# Tuning an antibody Fv against a bacteriocin immunity protein

A lysine stands at the end of a helix in the target, a bacteriocin immunity protein, offering an antibody both a positive charge and a long nonpolar stem. The site also takes in the neighboring helical surface and a short loop.

Target sequence: MTKKEEAIKQVNDLLQQLYESLDNTKAKEAVQLTYNQINKPYKPSQKYKEIPEAIDLLKKDFSKLSLSKENRLTRSQEEIMYKLTKLTRQIFQKGFDGIMYANIWFS

Starting Fv sequence: VH: EVQLVQSGAEVKKPGSSVKVSCKASGYNFLVYAIHWVRQAPGQGLEWIGEIWPVKDITKYNQKFKDRATLTVDKSTSTAYMELSSLRSEDTAVYYCARIVEVLGIMAFAVWGQGTLVTVSS VL: DIQMTQSPSSVSASVGDRVTITCKASQSIGKDLAWYQQKPGKSPKLLIYKASILHSGVPSRFSDSGSGTDFTLTISSLQPEDFATYFCQQYYEYPFTFGGGTKVEIK

Computed backbone of the complex, before any changes:
């Protein structure tokens, strides 16, 4: 299993844990949409590229539900979100995001 | 309650096209794919394809790729399956179906009532 | 494409009988298998997914076993409402494919 495939698996495992622990329909739908965005591409490299945006959108969806008082994450669910965010930042720092910065910088 | 309600039976001539509708209710239409499956008389089930409404992402069984078109109308929560260049072998009941509400599982929990399409001269 | 082979094609059984239906995949599909019940003139009804999980509202007399290529649906004590045709389906890879069906008939 490649490094990218391992990261995709870790993200999907965390999303599954989060999904199973949620009771709120809109919160579950947000996780389902996140999962769809990451996993619909065929190639692992394409899936990997979707992870940062997908997790950022999930964070925004949960923030909206918290502000509207429709859903409040438990401590264990917040820990899952923290792990997802940390994975995204680690991917960024390990050089994949260097390609993204090069594209933005050059253009 | 989650429901998928399909358009009525159709009789078509060879070479023509048919467009079957599937109106969804009772859930967030954008979140779950609609799949299309057909069943010829006395035969088993055959998967045609899927559509994910958020970005109109489709996948087709290669057998139907050149003849089938899946679309959605998000404003009416309605999915459509169009099949062109009809042949007598296309006579079947056409079902729309929605997946179970479990991540990563492509099992069909909700089915439309079916639409009989008869192709005859 | 993954071929799904069901056997037997039909079974004559009495109320109270134990009925076993097999489904074989042409390659390993892990546990990505679902079972459906279909009565004449009706849409299929989901019974089991992930080769083990009963769908909501399905009686406990329905069970599944298997992994990889060989799967079994068991009805532990056949009831009058169980006379129907049963299909397996793989969702391991596109295109999704179904078994040819097993018709369970009253003896």
């Amino acid at each position: 299993m490649t490094k990218k495939e391992e990261a995709i698996k870790q993200v999907n495992d965390l999303l599954q844990q989060l999904y199973e622990s949620l009771d709120n329909t809109k919160a579950k739908e947000a996780v389902q949409l996140t999962y769809n965005q990451i996993n619909k591409p065929y190639k692992p490299s394409q899936k990997y590229k979707e992870i940062p945006e997908a997790i950022d959108l999930l964070k925004k969806d949960f923030s909206k539900l918290s502000l509207s008082k429709e859903n409040r994450l438990t401590r264990s669910q917040e820990e899952i979100m923290y792990k997802l965010t940390k994975l995204t930042r680690q991917i960024f720092q390990k050089g994949f995001d260097g390609i993204m910065y090069a594209n933005i910088w050059f253009s | 309650e989650v429901q998928l309600v399909q358009s009525g039976a159709e009789v078509k001539k060879p070479g023509s096209s048919v467009k079957v509708s599937c109106k969804a209710s009772g859930y967030n239409f954008l979140v779950y794919a609609i799949h299309w499956v057909r069943q010829a008389p006395g035969q088993g089930l055959e998967w045609i394809g899927e559509i994910w409404p958020v970005k109109d992402i489709t996948k087709y069984n290669q057998k139907f790729k050149d003849r089938a078109t899946l679309t959605v109308d998000k404003s009416t929560s309605t999915a459509y399956m169009e099949l062109s260049s009809l042949r007598s072998e296309d006579t079947a009941v056409y079902y729309c179906a929605r997946i179970v509400e479990v991540l990563g599982i492509m099992a069909f929990a909700v089915w439309g009532q079916g639409t009989l399409v008869t192709v005859s001269s | 494409d993954i071929q799904m082979t069901q056997s037997p094609s039909s079974v004559s059984a009495s109320v109270g009988d134990r009925v076993t239906i097999t489904c074989k995949a042409s390659q390993s599909i892990g546990k990505d298998l679902a079972w459906y019940q279909q009565k004449p003139g009706k849409s299929p009804k989901l019974l089991i997914y992930k080769a083990s999980i009963l769908h909501s509202g399905v009686p406990s007399r329905f069970s599944d076993s298997g992994s990889g290529t060989d799967f079994t649906l068991t009805i532990s004590s056949l009831q009058p409402e169980d006379f129907a045709t049963y299909f397996c389906q793989q969702y391991y890879e596109y295109p999704f494919t179904f078994g040819g069906g097993t018709k369970v008939e009253i003896k």

All structures and binding changes here are computed predictions, not laboratory measurements. Numbering is sequential along each chain.

The lysine is target K40, which initially forms a salt bridge with heavy-chain E50. Each candidate is made from the running best, beginning with the starting Fv.

## Heavy-chain W52Q and light-chain Y94M

Heavy-chain W52, in CDR-H2, rests against target N36 and K40. Light-chain Y94, in CDR-L3, hydrogen-bonds to target K40 and touches Y42. For this variant, predicted affinity stays about level with the running best. Both replacements only graze the target, suggesting that neither ring contributes much in this setting.

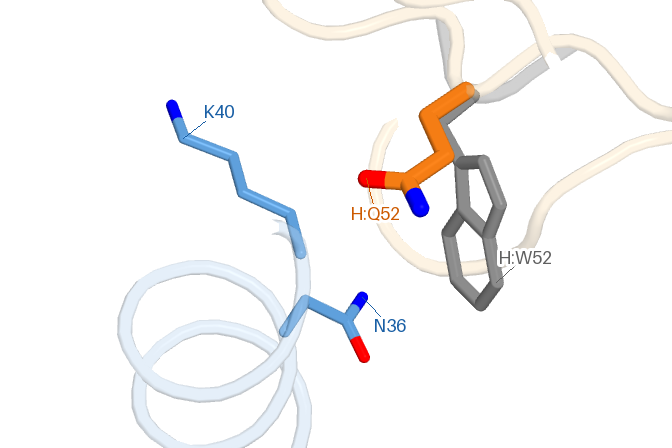
Heavy-chain W52Q beside target N36 and K40, with the old side chain gray, the new one orange and target residues blue. In every panel, a dashed line is a polar contact in that particular model; the text follows the consensus of the predictions, so the two can differ.

## Heavy-chain N28K/V31Y

In CDR-H1, N28 hydrogen-bonds to target E29, while V31 nestles against target E29, Q32 and L33, its backbone bonding to N36. The pair is instructive because it greatly impairs predicted binding. No reliable pose emerges. Tyrosine may be too bulky for valine's space, but the edits cannot be separated.

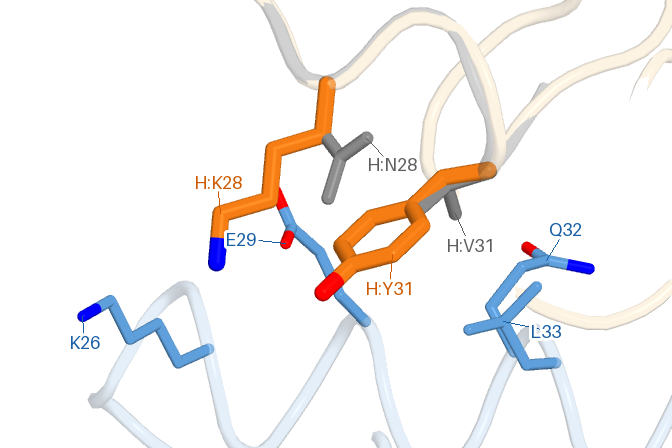
Heavy-chain N28K/V31Y, laid onto the earlier pose, near target K26, E29, Q32 and L33.

## Heavy-chain W52F

The tryptophan against target N36 and K40 becomes a smaller aromatic residue. For this binder, W52F is predicted to be roughly binding-neutral, and it is set aside. Phenylalanine touches the same residues, so one ring seems sufficient.

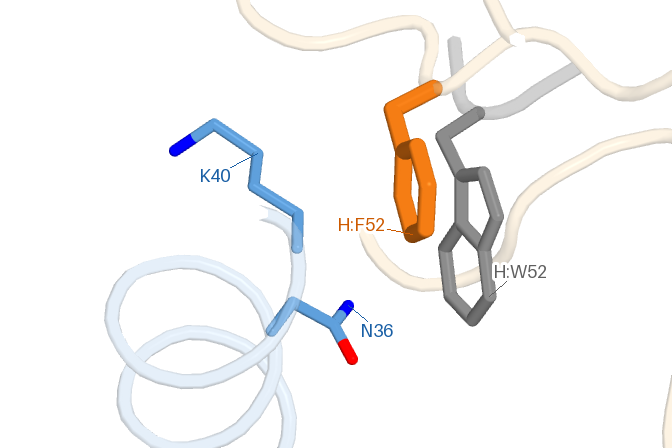
Heavy-chain W52F beside target N36 and K40.

## Heavy-chain V54Y

V54, in CDR-H2, only brushes target L33. The prediction flags V54Y as an affinity gain, making it the running best. Tyrosine lies against L33, and heavy-chain W52 now also reaches target L33 and Q37. The larger side chain probably covers the nonpolar leucine and helps seat the loop.

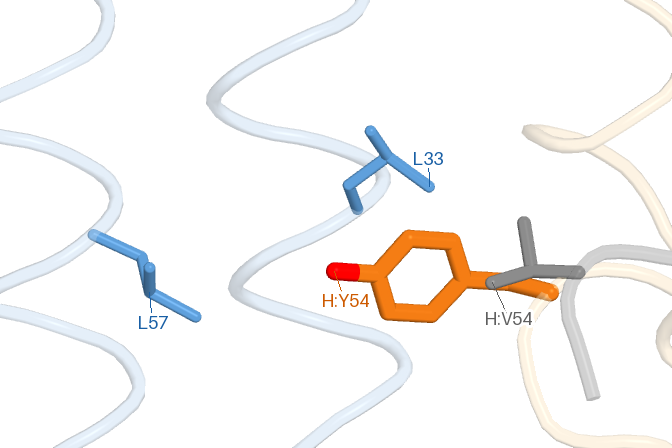
Heavy-chain V54Y near target L33 and L57.

## Heavy-chain T58V/K59Q

In CDR-H2, T58 has no lasting target contact, while K59 touches target K40 and Y42 and hydrogen-bonds to the K40 backbone. Set against the running best, computed affinity comes out about even. Glutamine keeps the hydrogen bond without the packing, suggesting that the positive charge is dispensable.

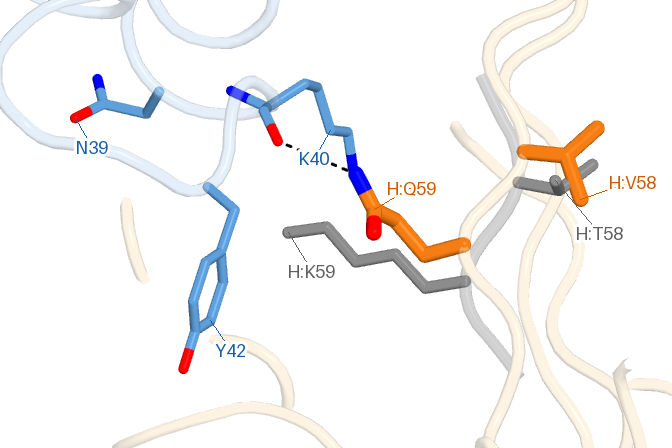
Heavy-chain T58V/K59Q near target N39, K40 and Y42.

## Heavy-chain Y54N and light-chain Y94F

Heavy-chain Y54 covers target L33, and light-chain Y94 now only grazes target K40. For this variant, predicted affinity falls. Light-chain F94 meets target Y42 and heavy-chain N54 still touches L33, but heavy-chain W52 loses L33 and Q37, and K59 loses its hydrogen bond. Asparagine may support the loop poorly, although the light-chain edit could contribute.

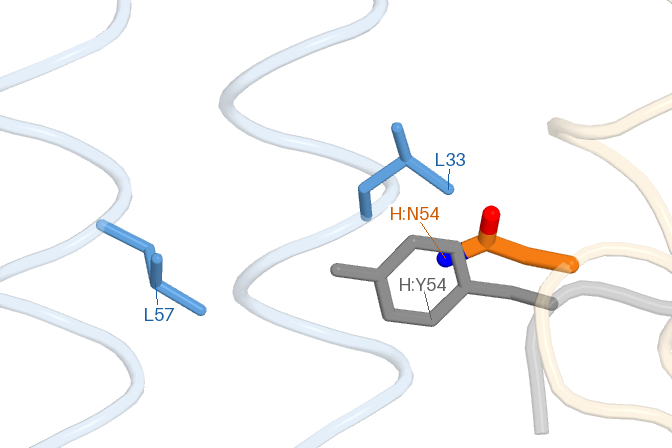
Heavy-chain Y54N near target L33 and L57.

## Heavy-chain V31R/G104L

V31 sits against target E29, Q32 and L33, while G104, in CDR-H3, skims target Y35. These edits merit attention because they severely impair modelled binding. The complex has no dependable pose. Crowding is plausible, since both edits add bulk close to the target.

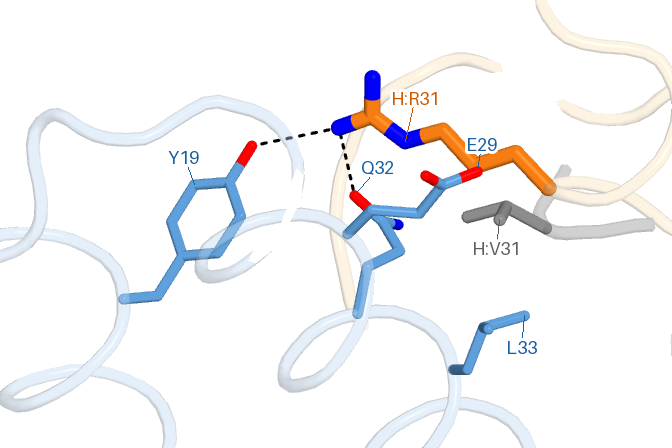
Heavy-chain V31R near target Y19, E29, Q32 and L33.

## Heavy-chain V102K/M106E

In CDR-H3, V102 lightly touches target Y19 and Q32, and M106 brushes target K40. For this binder, V102K/M106E helps predicted binding and is carried forward. K102 now also grazes target E20, and E106 remains near K40. Complementary charges may help, but such faint contacts do not establish the cause.

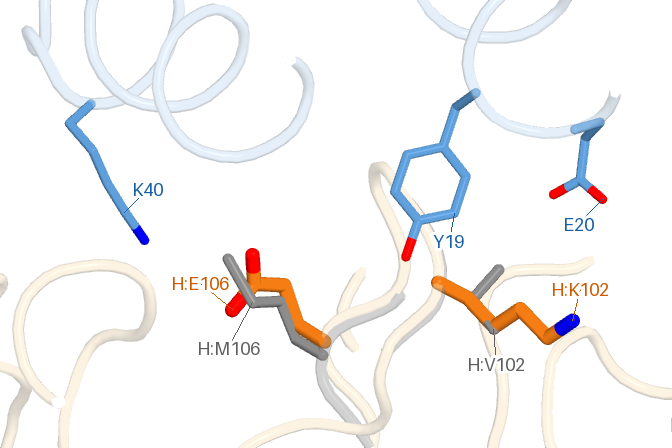
Heavy-chain V102K/M106E near target Y19, E20 and K40.

## Heavy-chain T58Y

T58 now just reaches target Y42. The prediction flags T58Y as making little difference to affinity, so threonine stays. Tyrosine finds no steady partner, which probably leaves its extra surface unused.

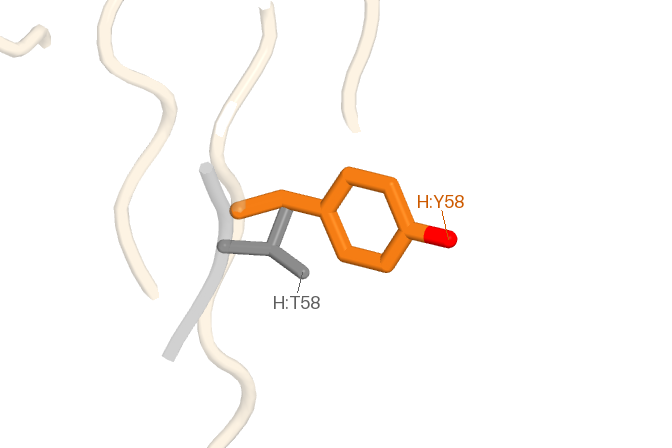
Heavy-chain T58Y, with no target residue close enough to draw.

## Heavy-chain K59D/L103D

K59 bonds to the target K40 backbone, while L103, in CDR-H3, fills a pocket lined by target L15, Q16, Y19, V31, Q32 and Y35. Predicted affinity comes out far behind the running best. No trustworthy pose remains. Burying a carboxylate in this largely nonpolar pocket is likely costly, though K59D may add to the loss.

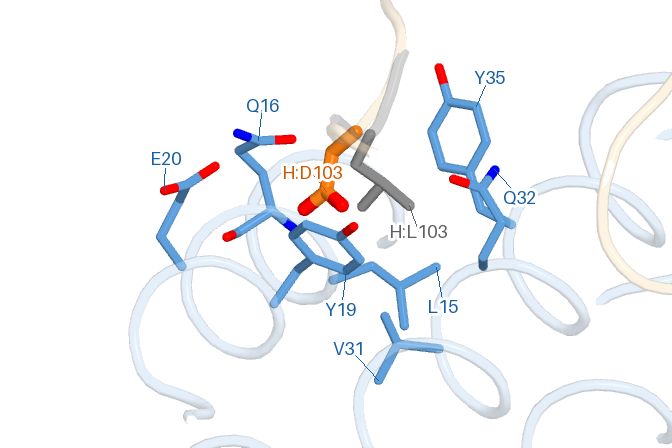
Heavy-chain L103D, laid onto the earlier pose, among target L15, Q16, Y19, V31, Q32 and Y35.

## Heavy-chain W52F/I99T

W52 now contacts target L33, N36, Q37 and K40, whereas I99, in CDR-H3, has no persistent target contact. For this variant, predicted affinity rises, and it becomes the running best.

F52 keeps the same partners, and T99 gains none. Heavy-chain Y54 reaches target Q37, heavy-chain K55 forms a salt bridge with target E53, and heavy-chain I57 meets target P41, although heavy-chain K59 stops packing against K40. The smaller ring may let CDR-H2 settle closer. Since W52F alone is neutral in the starting Fv, the gain may depend on I99T or the intervening edits.

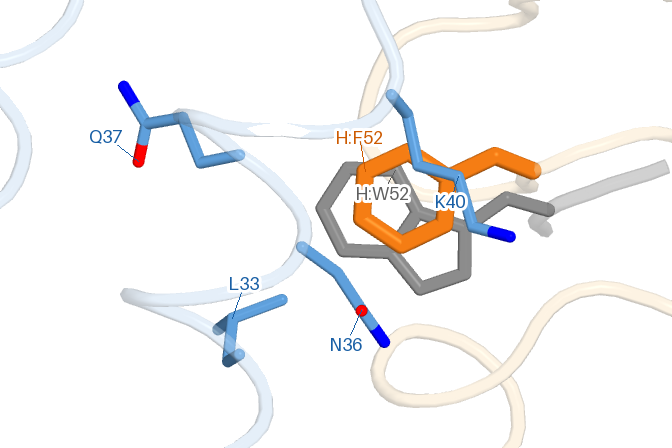
Heavy-chain W52F beside target L33, N36, Q37 and K40.

## Heavy-chain K59V

K59 still bonds to the target K40 backbone and leans on Y42. The edit is worth a look because it hardly moves predicted binding. Valine gives up both contacts, while light-chain Y94 picks up target Y42, perhaps compensating. Lysine is retained.

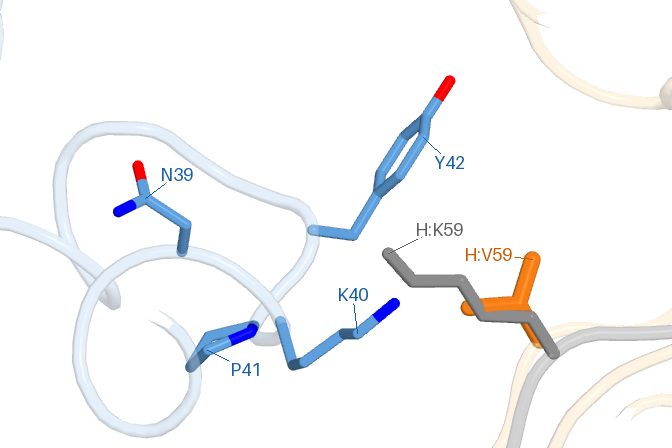
Heavy-chain K59V near target N39, K40, P41 and Y42.

## Heavy-chain F52T

F52 spans target L33, N36, Q37 and K40. For this binder, F52T strongly hinders predicted binding. Threonine only skims N36 and K40, heavy-chain Y54 and K55 lose target Q37, and K55 loses a salt bridge to target E50. The ring apparently supports its neighbors' contacts. The starting Fv lacks those contacts, which may explain its tolerance of glutamine here.

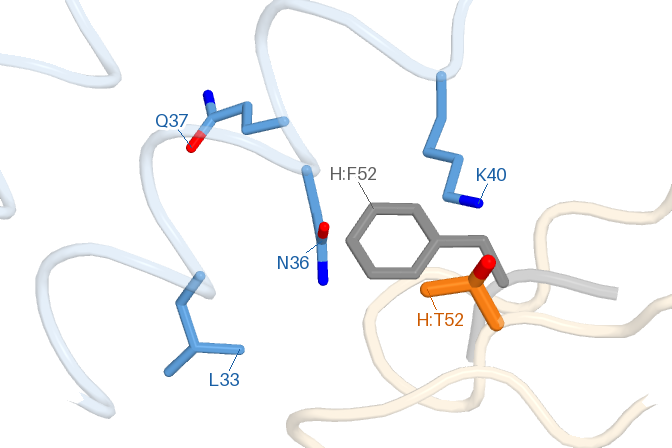
Heavy-chain F52T beside target L33, N36, Q37 and K40.

## Heavy-chain F52Y/L103I

F52 lies along the target helix from L33 to K40, and L103 occupies the pocket beside target Y19. The prediction flags the pair as a large affinity loss. Y52 hydrogen-bonds to target N36 but leaves L33 and Q37, heavy-chain Y54 and K55 also lose Q37, and I103 misses target V31. The added hydroxyl, the shifted branch or both may spoil a close fit.

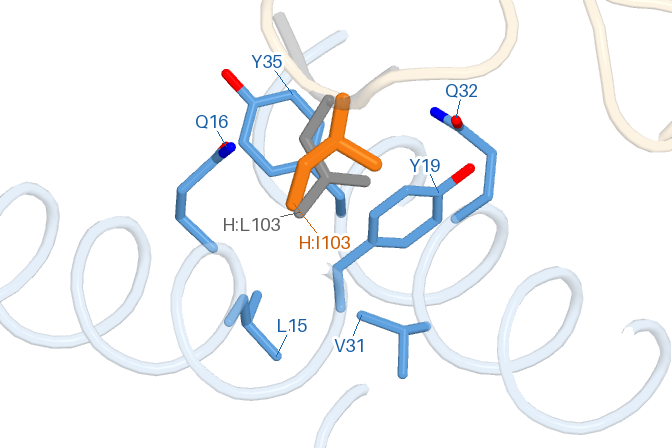
Heavy-chain L103I among target L15, Q16, Y19, V31, Q32 and Y35.

## Heavy-chain V31P/Y32D

Both CDR-H1 residues rest on target Q32, and V31 also touches L33 and bonds to N36 through its backbone. Computed affinity comes out far behind the running best. The pose shifts: P31 disengages, D32 hydrogen-bonds to target Y19, and CDR-H2 moves toward target T25, K26 and E29. Heavy-chain E50 loses its salt bridge to K40. The original pair probably keeps the antibody in register along the helix.

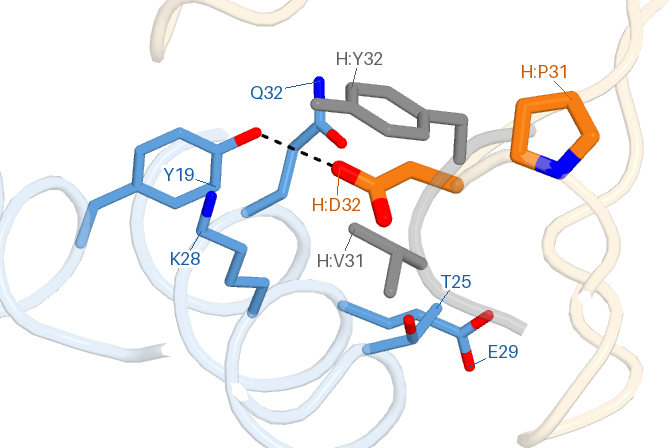
Heavy-chain V31P/Y32D, with the old binder laid onto the new pose, near target Y19, T25, K28, E29 and Q32.

## Heavy-chain Y32S/L103M

Y32 presses against target Q32, which also lines the pocket holding L103. For this variant, predicted affinity falls. Serine only grazes target Q32 and N36, while methionine keeps all of leucine's partners. Lost aromatic packing or methionine's greater flexibility could be responsible.

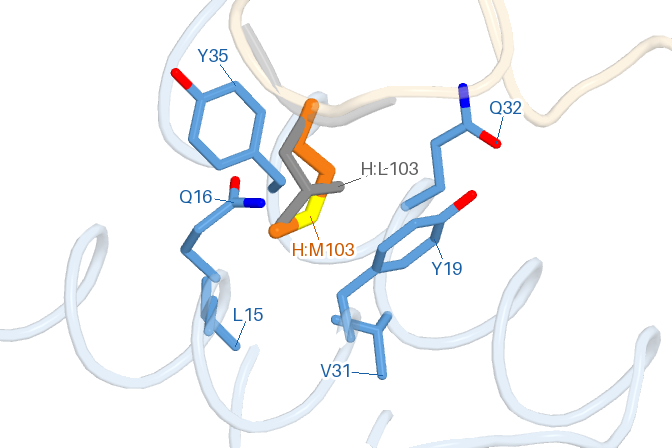
Heavy-chain L103M among target L15, Q16, Y19, V31, Q32 and Y35.

## Heavy-chain F52S

Serine replaces the ring covering target L33, N36, Q37 and K40. The edit is informative because it sharply impairs predicted binding. S52 merely brushes K40. Heavy-chain K59 regains packing there, but heavy-chain Y54 loses target Q37 and I57 loses target P41. As with threonine, a small polar residue seems unable to brace the loop.

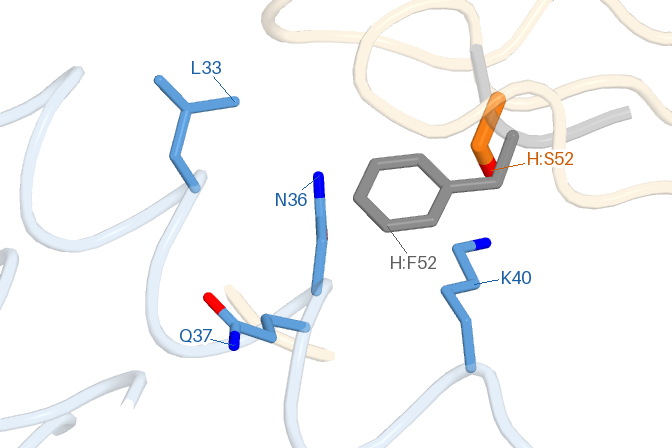
Heavy-chain F52S beside target L33, N36, Q37 and K40.

## Heavy-chain W52F/V54Y/I99T/V102K/M106E

The overall best carries these edits with an unchanged light chain, and its predicted binding is far better than that of the starting Fv.

Final sequence: VH: EVQLVQSGAEVKKPGSSVKVSCKASGYNFLVYAIHWVRQAPGQGLEWIGEIFPYKDITKYNQKFKDRATLTVDKSTSTAYMELSSLRSEDTAVYYCARTVEKLGIEAFAVWGQGTLVTVSS VL: DIQMTQSPSSVSASVGDRVTITCKASQSIGKDLAWYQQKPGKSPKLLIYKASILHSGVPSRFSDSGSGTDFTLTISSLQPEDFATYFCQQYYEYPFTFGGGTKVEIK

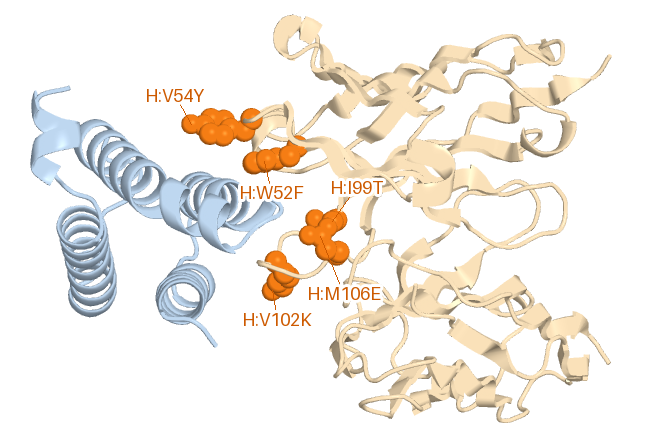
The final complex, with the target pale blue, the binder pale orange and side chains that differ from the start as orange spheres.

The predictions favor a heavy-chain grip on the target helix leading to K40. In CDR-H2, they favor phenylalanine at 52 and tyrosine at 54 over target L33 and Q37. They also favor keeping compact V31 and aromatic Y32 in CDR-H1, and leucine at heavy-chain 103 in the pocket between target Y19 and Y35, although that evidence comes from paired edits.

Complementary charges surround this core in the final model. Heavy-chain E50 and E106 pair with target K40, and heavy-chain K55 pairs with target E50 and E53. Heavy-chain positions 58 and 59 tolerate several replacements.

The predictions argue against small polar residues at heavy-chain 52 once the loop is seated and, less certainly, against bulk or proline at heavy-chain 31 and charge at 103. Even conservative edits at 52 and 103, made together, carry a large predicted cost.